# Point mutations in a minibinder against a YbaK/aminoacyl-tRNA synthetase-associated domain-containing protein

The target is a YbaK/aminoacyl-tRNA synthetase-associated domain-containing protein, and the sequence shown may be one domain of it.

Target sequence: METESTYDKLIDFLDSRGAQYRLIDHPPEGRTEIVSPMRGNDVSEAAKCIVVMVKIGKKVTKYVLAVVPGDAKVDLNGIKSLFGGTYVSFATPEIAERLAGSVAGTILPFSFHPDLELIVDPSLLEKEEIYFNAARLDRSMALRTKDYLTLTDPRTEPIAATG

Starting minibinder, 74 residues: MAETPEERRRRERRERIIRRVERRLRRRGGAAGSAAIRRRLEEYMERLLDFSLAAEDFDDDDLESIAYAWLLAR

Backbone model:
């Protein structure tokens, strides 16, 4: 079975739904603080996307695509509490890449995997546009926040921590 | 030319985490500290540090936990 790249899945998904977005080419870079000036956005407008693993008791493992503003950190304990979890950590590179379909620094604020639950911090949704690497190190996207919400209807929870 | 401050901080961080993983292996009672295990851990830490740069959220406890779990899973 031929596999569509995660970038192609994103573009097909957006185009099929008539979403409006801008593509931004830049030198390869996935670090939010470094790429934001290359894209012309404030770091707080960047969607930082990280895969988190939560164990609930001894039998259940949950994977979360945590999306927070680029100037915030993921509140791991907050995520653990949301699920009544017994253990929380960032997913390994191997798991994160498999579930997200792209490498770190290029992980989308969209989940196309049934085992990966999207959760977005509400402070990011206060921005008019959000910016992120579009499953590529050398290409980013600017997407209207209202379109993002319509497209994903995400679970929203206070999962960002400052400093 | 000498190591930059950034290169020094990365190297020191890697060594610190490796020592913590090795100590954790020793407490488990295994054959921790073999040169082969150390070399594999050093190689994985480079991948893990590269992986963590883009996220910018990974602290030393997070990296230790990931590396330790990786070693046990092999």
């Amino acid at each position: 079975m031929e596999t569509e790249s995660t970038y192609d899945k994103l573009i097909d998904f957006l185009d099929s739904r008539g979403a409006q977005y801008r593509l931004i080419d830049h030198p390869p870079e996935g670090r939010t603080e470094i790429v934001s000036p290359m894209r012309g956005n404030d770091v707080s407008e960047a969607a930082k996307c990280i895969v988190v693993m939560v164990k609930i008791g001894k039998k259940v493992t949950k994977y979360v695509l945590a999306v927070v503003p680029g100037d915030a950190k993921v509140d791991l304990n907050g995520i653990k509490s949301l699920f009544g979890g017994t253990y929380v950590s960032f997913a390994t590179p191997e798991i994160a890449e498999r579930l997200a379909g792209s490498v770190a620094g290029t992980i989308l604020p969209f989940s196309f995997h049934p085992d990966l639950e999207l959760i977005v911090d509400p402070s990011l949704l206060e921005k008019e546009e959000i910016y992120f690497n579009a499953a590529r190190l050398d290409r980013s996207m600017a997407l209207r926040t209202k379109d993002y919400l319509t497209l994903t209807d995400p679970r929203t929870e206070p999962i960002a921590a400052t400093g | 030319m000498a190591e930059t401050p950034e290169e020094r901080r990365r190297r020191e961080r890697r060594e610190r985490i490796i020592r913590r993983v090795e100590r954790r292996l020793r407490r488990r009672g295994g054959a921790a500290g073999s040169a082969a295990i150390r070399r594999r851990l050093e190689e994985y830490m480079e991948r893990l540090l590269d992986f963590s740069l883009a996220a910018e959220d990974f602290d030393d406890d997070d990296l230790e936990s990931i590396a330790y779990a990786w070693l046990l899973a092999r």

The structures and the binding outcomes below are all computed: they reflect how good each interface is predicted to be, and no experiment stands behind them.

1. The first mutant carried D57E. Asp57 sits in the loop after the binder's second helix. In the starting design it formed a salt bridge with the target's Lys48, hydrogen-bonded through its side chain to the backbone of Val74, and lay against Ile50, Lys73 and Phe90. The mutation is predicted to be tolerated, scoring about level with the starting design, which remained the best design so far. Glu57 kept all of these contacts and also touched Val74. Both side chains are acidic, which probably explains why the exchange mattered so little.

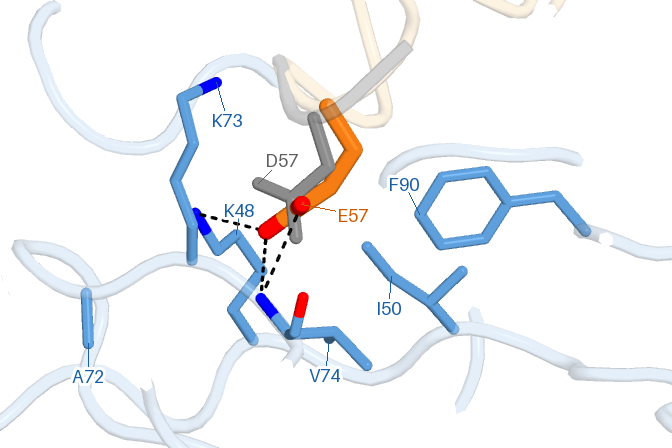
D57E beside target residues Lys48, Lys73, Val74 and Phe90, with the old side chain in gray, the new one in orange and the target in blue, as in the later close-ups. Here and below, any dashes link polar atoms that lie close in one sampled model; the text follows the consensus of the predictions, so the two can differ.

2. A54V came next, made on the starting design. Ala54, near the end of the second helix, packed its small side chain on the target's Ala104, in a loop. Computed binding stayed about where it was, and the mutation was not carried forward. Val54 still met Ala104 and also reached Gly30 and Gly105, both in target loops. The site seems to have room for a slightly larger nonpolar side chain, but the added contacts brought no predicted gain.

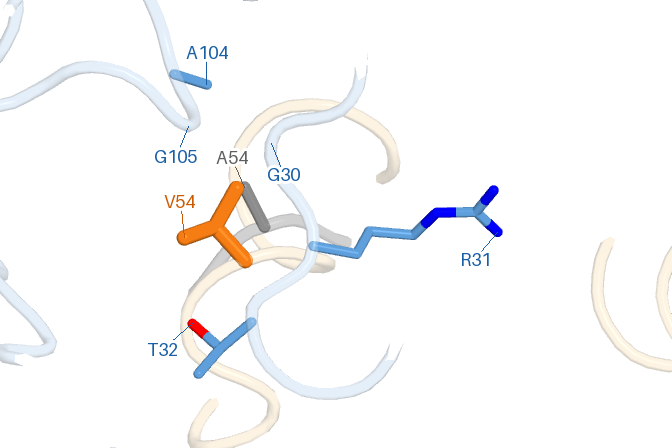
A54V near target residues Gly30, Arg31, Ala104 and Gly105.

3. The third mutant had A69I, again on the starting design. Ala69 lies in the binder's third helix, and its short side chain made no lasting contact with the target. The mutation is predicted to boost binding, and the A69I design became the best design so far. Ile69 packed on Met53 and Tyr87, which lie in target strands. A larger nonpolar side chain covering these two residues is a likely reason for the gain. Nearby, the binder's Glu56 no longer sat close to the like-charged Glu33 of the target.

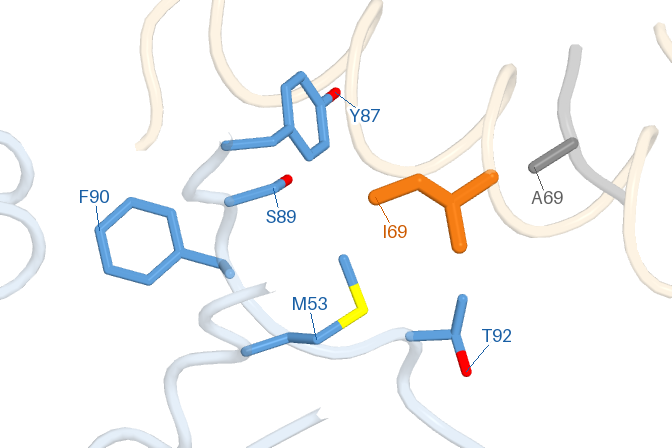
A69I facing target residues Met53, Tyr87 and Phe90.

4. D57K/I66Y was built on the A69I design. Asp57 held its salt bridge with Lys48 while lying near the target's like-charged Glu33; Ile66, in the third helix, packed on Phe90 and Thr92. The pair scored far below the best design so far and was dropped. The mutant could not be placed on the target with confidence, so its new contacts cannot be read. D57K puts a positive charge where an acid had faced Lys48, and I66Y puts a bulky ring where a compact side chain had been. Either could have done the harm, and this mutant cannot tell them apart.

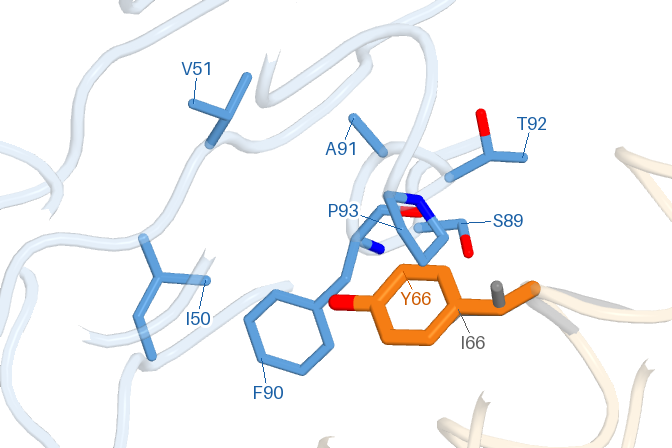
I66Y from the D57K/I66Y mutant, laid onto the earlier design's pose, with target residues Phe90, Thr92 and Pro93.

5. R47V/D57E also started from the A69I design. Arg47, in the second helix, made salt bridges with Glu94 and Glu97 on a target helix, while Asp57 paired with Lys48 and lay near Glu33. Together the two mutations are predicted to be severely damaging, and the A69I design stayed in front. No reliable arrangement of the complex emerged. D57E had been tolerated alone in the starting design, so suspicion falls on R47V, which removes the positive charge facing two glutamates. The pair by itself does not prove it.

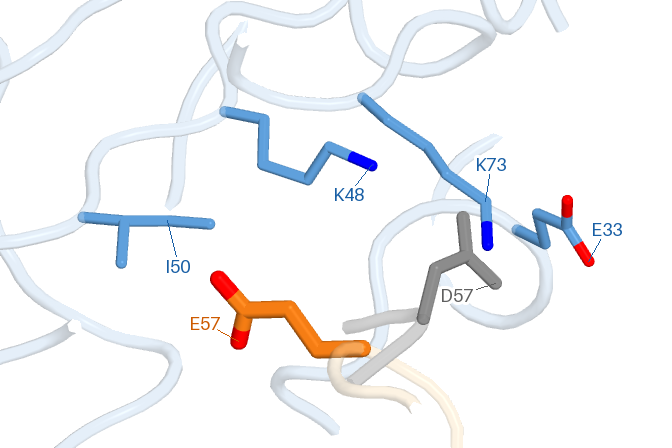
D57E from the R47V/D57E mutant, laid onto the earlier design's pose, near target residues Glu33, Lys48 and Lys73.

6. Next, F58D was tried on the A69I design. Phe58, in the loop before the third helix, packed on the target's Ile50 and Phe90, both strand residues. The calculation strongly disfavored the change, which was not kept. With the mutant's placement uncertain, no contacts can be assigned to Asp58. The likely problem is a charged side chain in a spot where the target offers nonpolar surface.

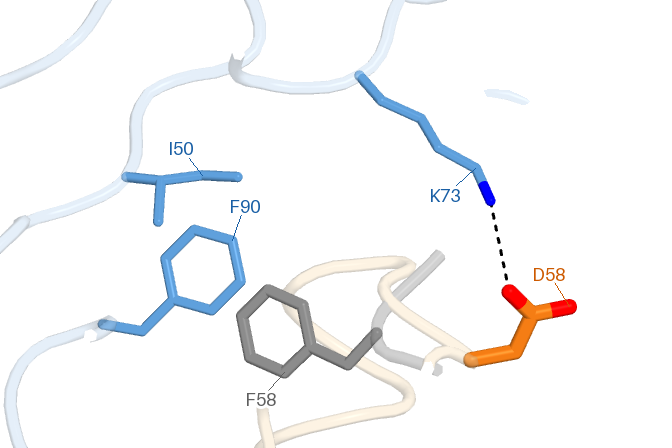
F58D near target residues Ile50, Lys73 and Phe90.

7. I66T altered a single position of the A69I design. Ile66 packed on Phe90 and Thr92. Computed binding went down sharply, and the mutation was discarded. Again the model gave no trustworthy placement from which to read contacts for Thr66. Threonine is smaller than isoleucine and carries a polar hydroxyl; placing that group against the ring of Phe90 is a plausible cause of the loss.

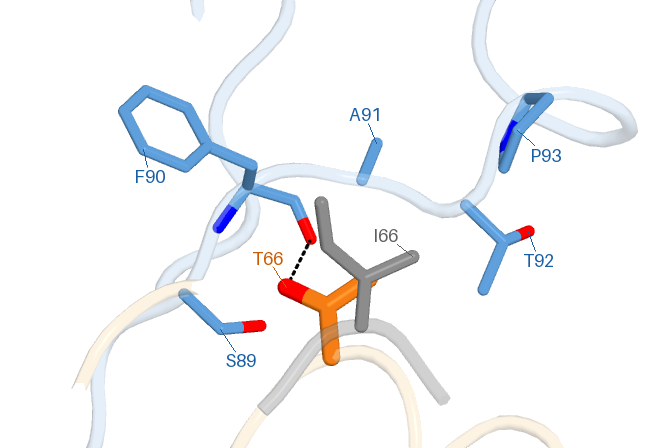
I66T near target residues Phe90, Thr92 and Pro93.

8. The eighth mutant reversed a charge with E56K, on the A69I design. Glu56, at the start of the loop after the second helix, hydrogen-bonded to the target's Thr32 and lay against Lys48. The swap is predicted to be tolerated, with a score close to that of the A69I design, which stayed the reference. Lys56 made no lasting contact with the target. Repulsion from Lys48 may keep it away, and the contacts of Glu56 apparently counted for little in this design.

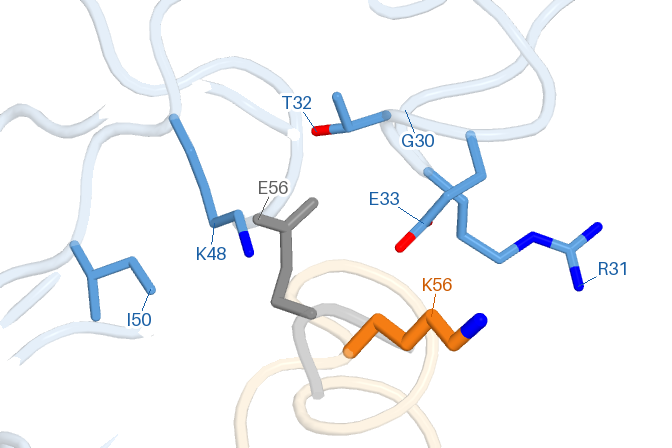
E56K near target residues Thr32, Glu33 and Lys48.

9. R47F replaced Arg47 alone in the A69I design, where it formed salt bridges with Glu94 and Glu97. The mutant scored far below the best design so far and went no further. It had no dependable placement on the target, so nothing can be said of what Phe47 touches. An uncharged ring cannot answer the two acidic residues, and that loss of charge pairing is the probable reason.

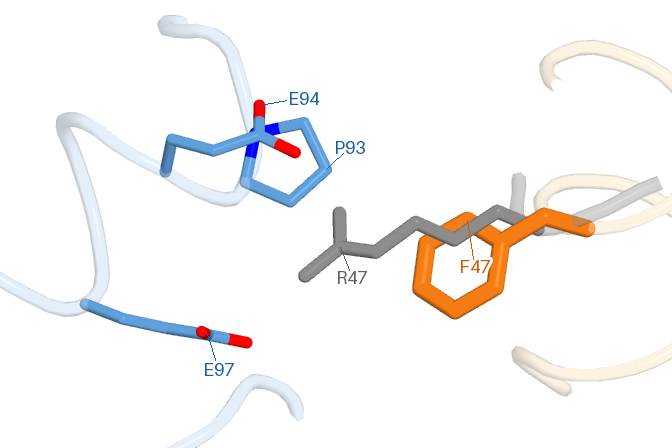
R47F, laid onto the earlier design's pose, with target residues Pro93, Glu94 and Glu97.

10. R47Y was tested at the same position and in the same design, again giving up the salt bridges with Glu94 and Glu97. It is predicted to diminish binding greatly, and the A69I design was retained. The modelled complex was too uncertain to show contacts for Tyr47. Tyrosine has a hydroxyl that could form a hydrogen bond, but it lacks arginine's positive charge, which is probably what the two glutamates call for.

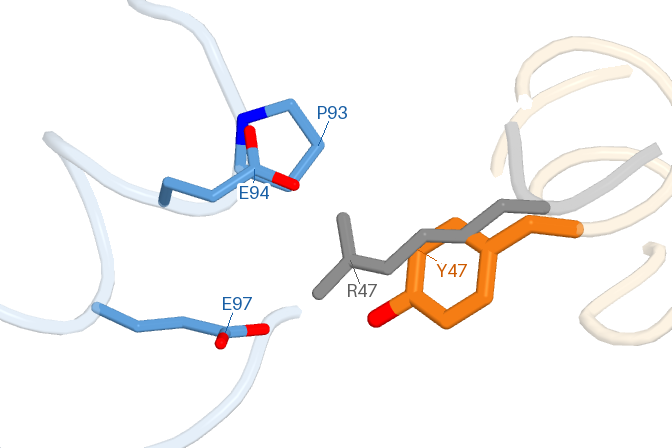
R47Y, laid onto the earlier design's pose, with target residues Pro93, Glu94 and Glu97.

11. W70Y moved to the third helix of the A69I design. Trp70 sat at the edge of the interface, making only marginal contact with the target's Thr92 and Glu94. The mutation is predicted to be damaging, though less drastically than the changes at Arg47, and it was not adopted. Tyr70 kept a faint contact with Thr92 and lost the one with Glu94. So small a change at the target does not readily explain the drop.

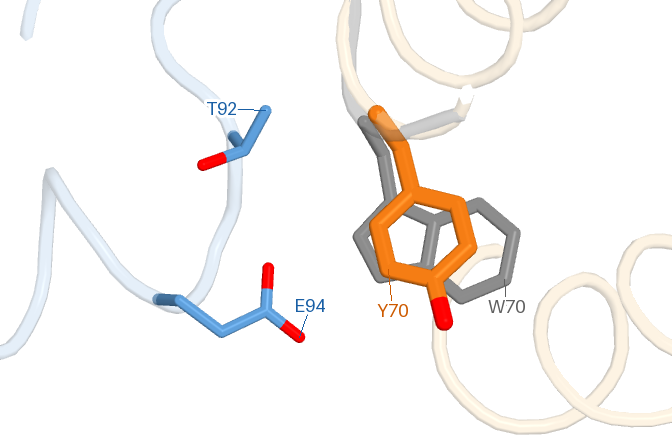
W70Y near target residues Thr92 and Glu94.

12. L53V, on the A69I design, changed a second-helix residue that made no steady contact with the target. Computed binding hardly moved, and Leu53 was kept. Val53 packed on Arg31, in a target loop, and the binder's Glu56 came to rest on Thr32. Exchanging one nonpolar side chain for another is a mild change, and the extra contacts earned nothing in the prediction.

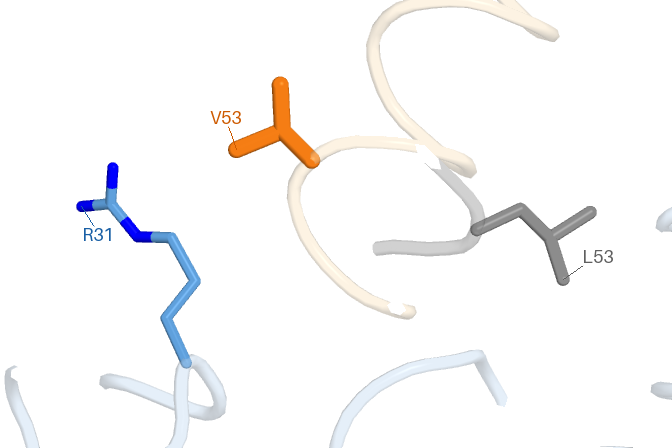
L53V beside target residue Arg31, with the old binder laid onto the new pose.

13. A55I enlarged a residue at the end of the second helix. In the A69I design, Ala55 made no lasting contact with the target. The calculation favored the mutation, and A55I/A69I became the best design so far. Ile55 packed on Ala104. The gain probably comes from a larger nonpolar side chain covering surface that alanine was too short to reach.

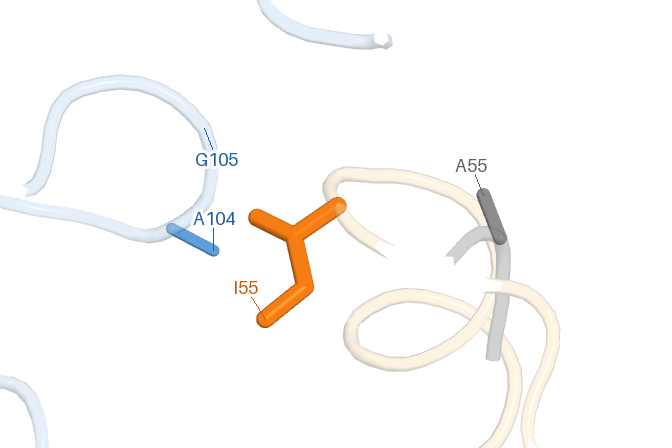
A55I near target residues Ala104 and Gly105, with the old binder laid onto the new pose.

14. F51Y/I66V joined two mutations on that design. Phe51, in the second helix, packed on Pro93 and Ala104; Ile66 packed on Phe90 and Thr92. The pair scored above its parent and was carried forward. Tyr51 and Val66 kept the same partners as the residues they replaced. Elsewhere, Glu56 gained a side-chain hydrogen bond to the backbone of Val74, while Phe58 lost its contact with Ile50. Both changes are conservative, one keeping an aromatic ring and the other a branched nonpolar side chain. Which of them brought the gain is unknown.

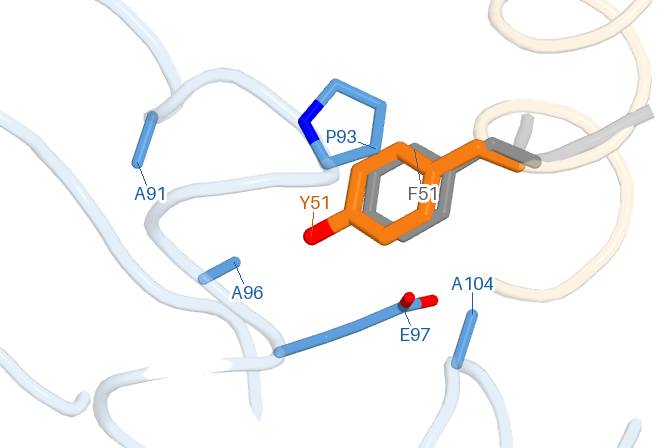
F51Y from the F51Y/I66V mutant, near target residues Pro93, Glu97 and Ala104.

15. W70V returned to Trp70, which still only grazed Thr92 and Glu94, now in the design carrying F51Y/A55I/I66V/A69I. Computed binding went down, and tryptophan was kept. Val70 actually packed more firmly on Thr92, so contact with the target does not account for the result. The loss of tryptophan's large aromatic surface may matter in some other way.

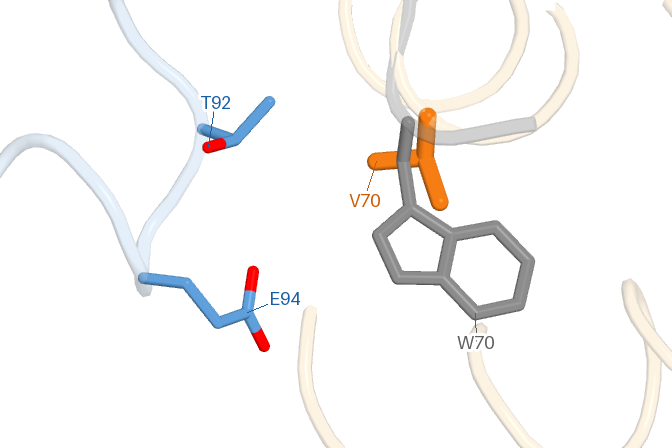
W70V near target residues Thr92 and Glu94.

16. Y51T/A54N changed two second-helix residues of the best design so far. Tyr51 packed on Pro93 and Ala104, and Ala54 on Ala104. Together the mutations are predicted to be highly damaging, and both were rejected. Thr51 had no steady contact with the target, while Asn54 hydrogen-bonded to the side chain and backbone of Thr32. The binder also shifted: Ile55 lost Ile50 and Ala104, and Glu56 lost its salt bridge with Lys48, although Leu53 gained Ala104 and Phe58 gained Ile50. The new hydrogen bonds evidently did not make up for the lost packing, but the two mutations cannot be judged separately.

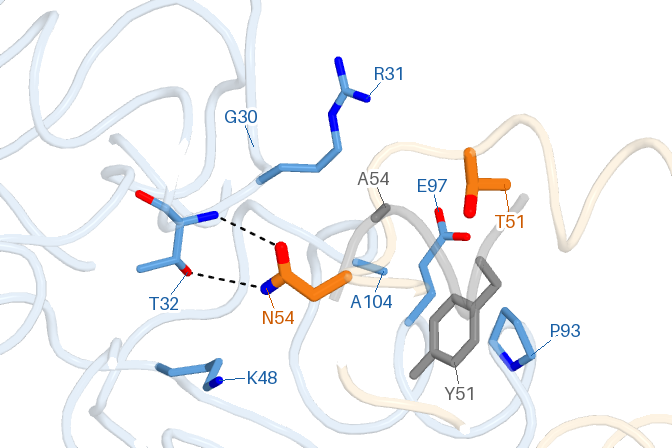
Y51T/A54N near target residues Thr32, Pro93 and Ala104.

17. R47N was made on the same parent, where Arg47 still bridged to Glu94 and Glu97. The mutant fell far below the best design so far and was abandoned. No confident placement was found for it, leaving the contacts of Asn47 unknown. Asparagine is polar but uncharged and shorter than arginine, so polarity alone is probably not enough opposite two acids.

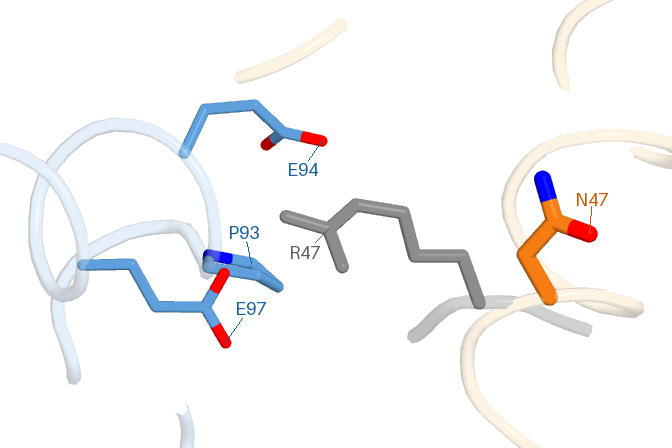
R47N, laid onto the earlier design's pose, with target residues Pro93, Glu94 and Glu97.

18. W70N put a small polar side chain in place of Trp70, whose contacts with Thr92 and Glu94 were slight. It is predicted to diminish binding and was left out. Asn70 touched the same two residues just as lightly, while the binder's Tyr44 no longer packed on Glu94. That lost contact may contribute, but asparagine also gives up all of tryptophan's aromatic bulk.

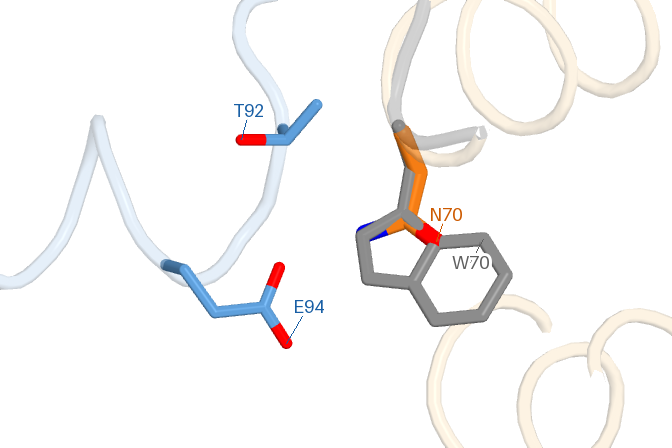
W70N near target residues Thr92 and Glu94.

19. F58M was made on the design carrying F51Y/A55I/I66V/A69I, in which Phe58 packed on Phe90. The mutation is predicted to be advantageous, and it was carried forward. Met58 kept the contact with Phe90, and the neighboring Glu56 now touched that residue too. Methionine is nonpolar like phenylalanine but more flexible, which may let both binder residues share the ring.

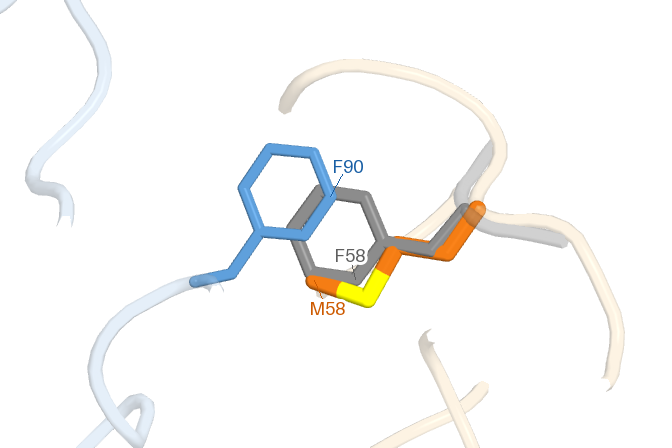
F58M against target residue Phe90.

This last mutant, with F51Y/A55I/F58M/I66V/A69I, is the best design overall, and its predicted binding is far better than that of the starting design.

Final design: MAETPEERRRRERRERIIRRVERRLRRRGGAAGSAAIRRRLEEYMERLLDYSLAIEDMDDDDLESVAYIWLLAR

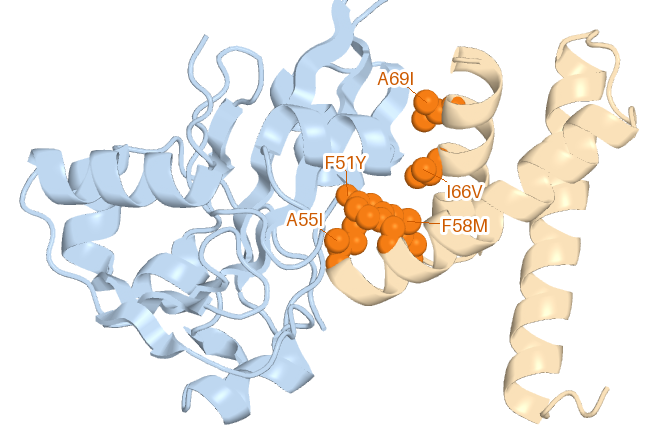
The whole final complex, with the target in pale blue, the binder in pale orange and the side chains that differ from the starting design as orange spheres.

## What this target wants from a binder

The predictions favor a binder that sets a positive charge against the target's acidic helix and nonpolar side chains against its strands and neighboring loops. Position 47 is the clearest case. Arginine there faces Glu94 and Glu97, and every mutant without it fell far behind, whether the replacement was nonpolar, aromatic or polar; lysine was never tried.

Position 66 suits a compact, branched, nonpolar side chain against Phe90 and Thr92. Isoleucine and valine both served, threonine did not, and tyrosine failed only alongside D57K. Position 58 also needs a nonpolar side chain on Phe90: methionine scored above phenylalanine, and aspartate is to be avoided. Isoleucine is favored over alanine at position 69, where it covers Met53 and Tyr87, and at position 55, where it meets Ala104.

An aromatic residue at position 51 packs on Pro93 and Ala104. Whether tyrosine is better than phenylalanine there is unsettled, because F51Y came with I66V, and threonine was tested only alongside A54N. Tryptophan is best kept at position 70, although its light contacts with the target do not show why.

Other positions are more forgiving. Valine did as well as alanine at 54 and as leucine at 53. At position 57, aspartate and glutamate were equivalent in the starting design, and lysine was tried only with I66Y. Position 56 accepted lysine in an earlier design, but in the final model Glu56 forms a salt bridge with Lys48 and a hydrogen bond to the backbone of Val74, so an acid is the sensible choice there. Tyr44 and Leu48, which meet Glu94 and Pro93, were never varied, and their importance remains untested.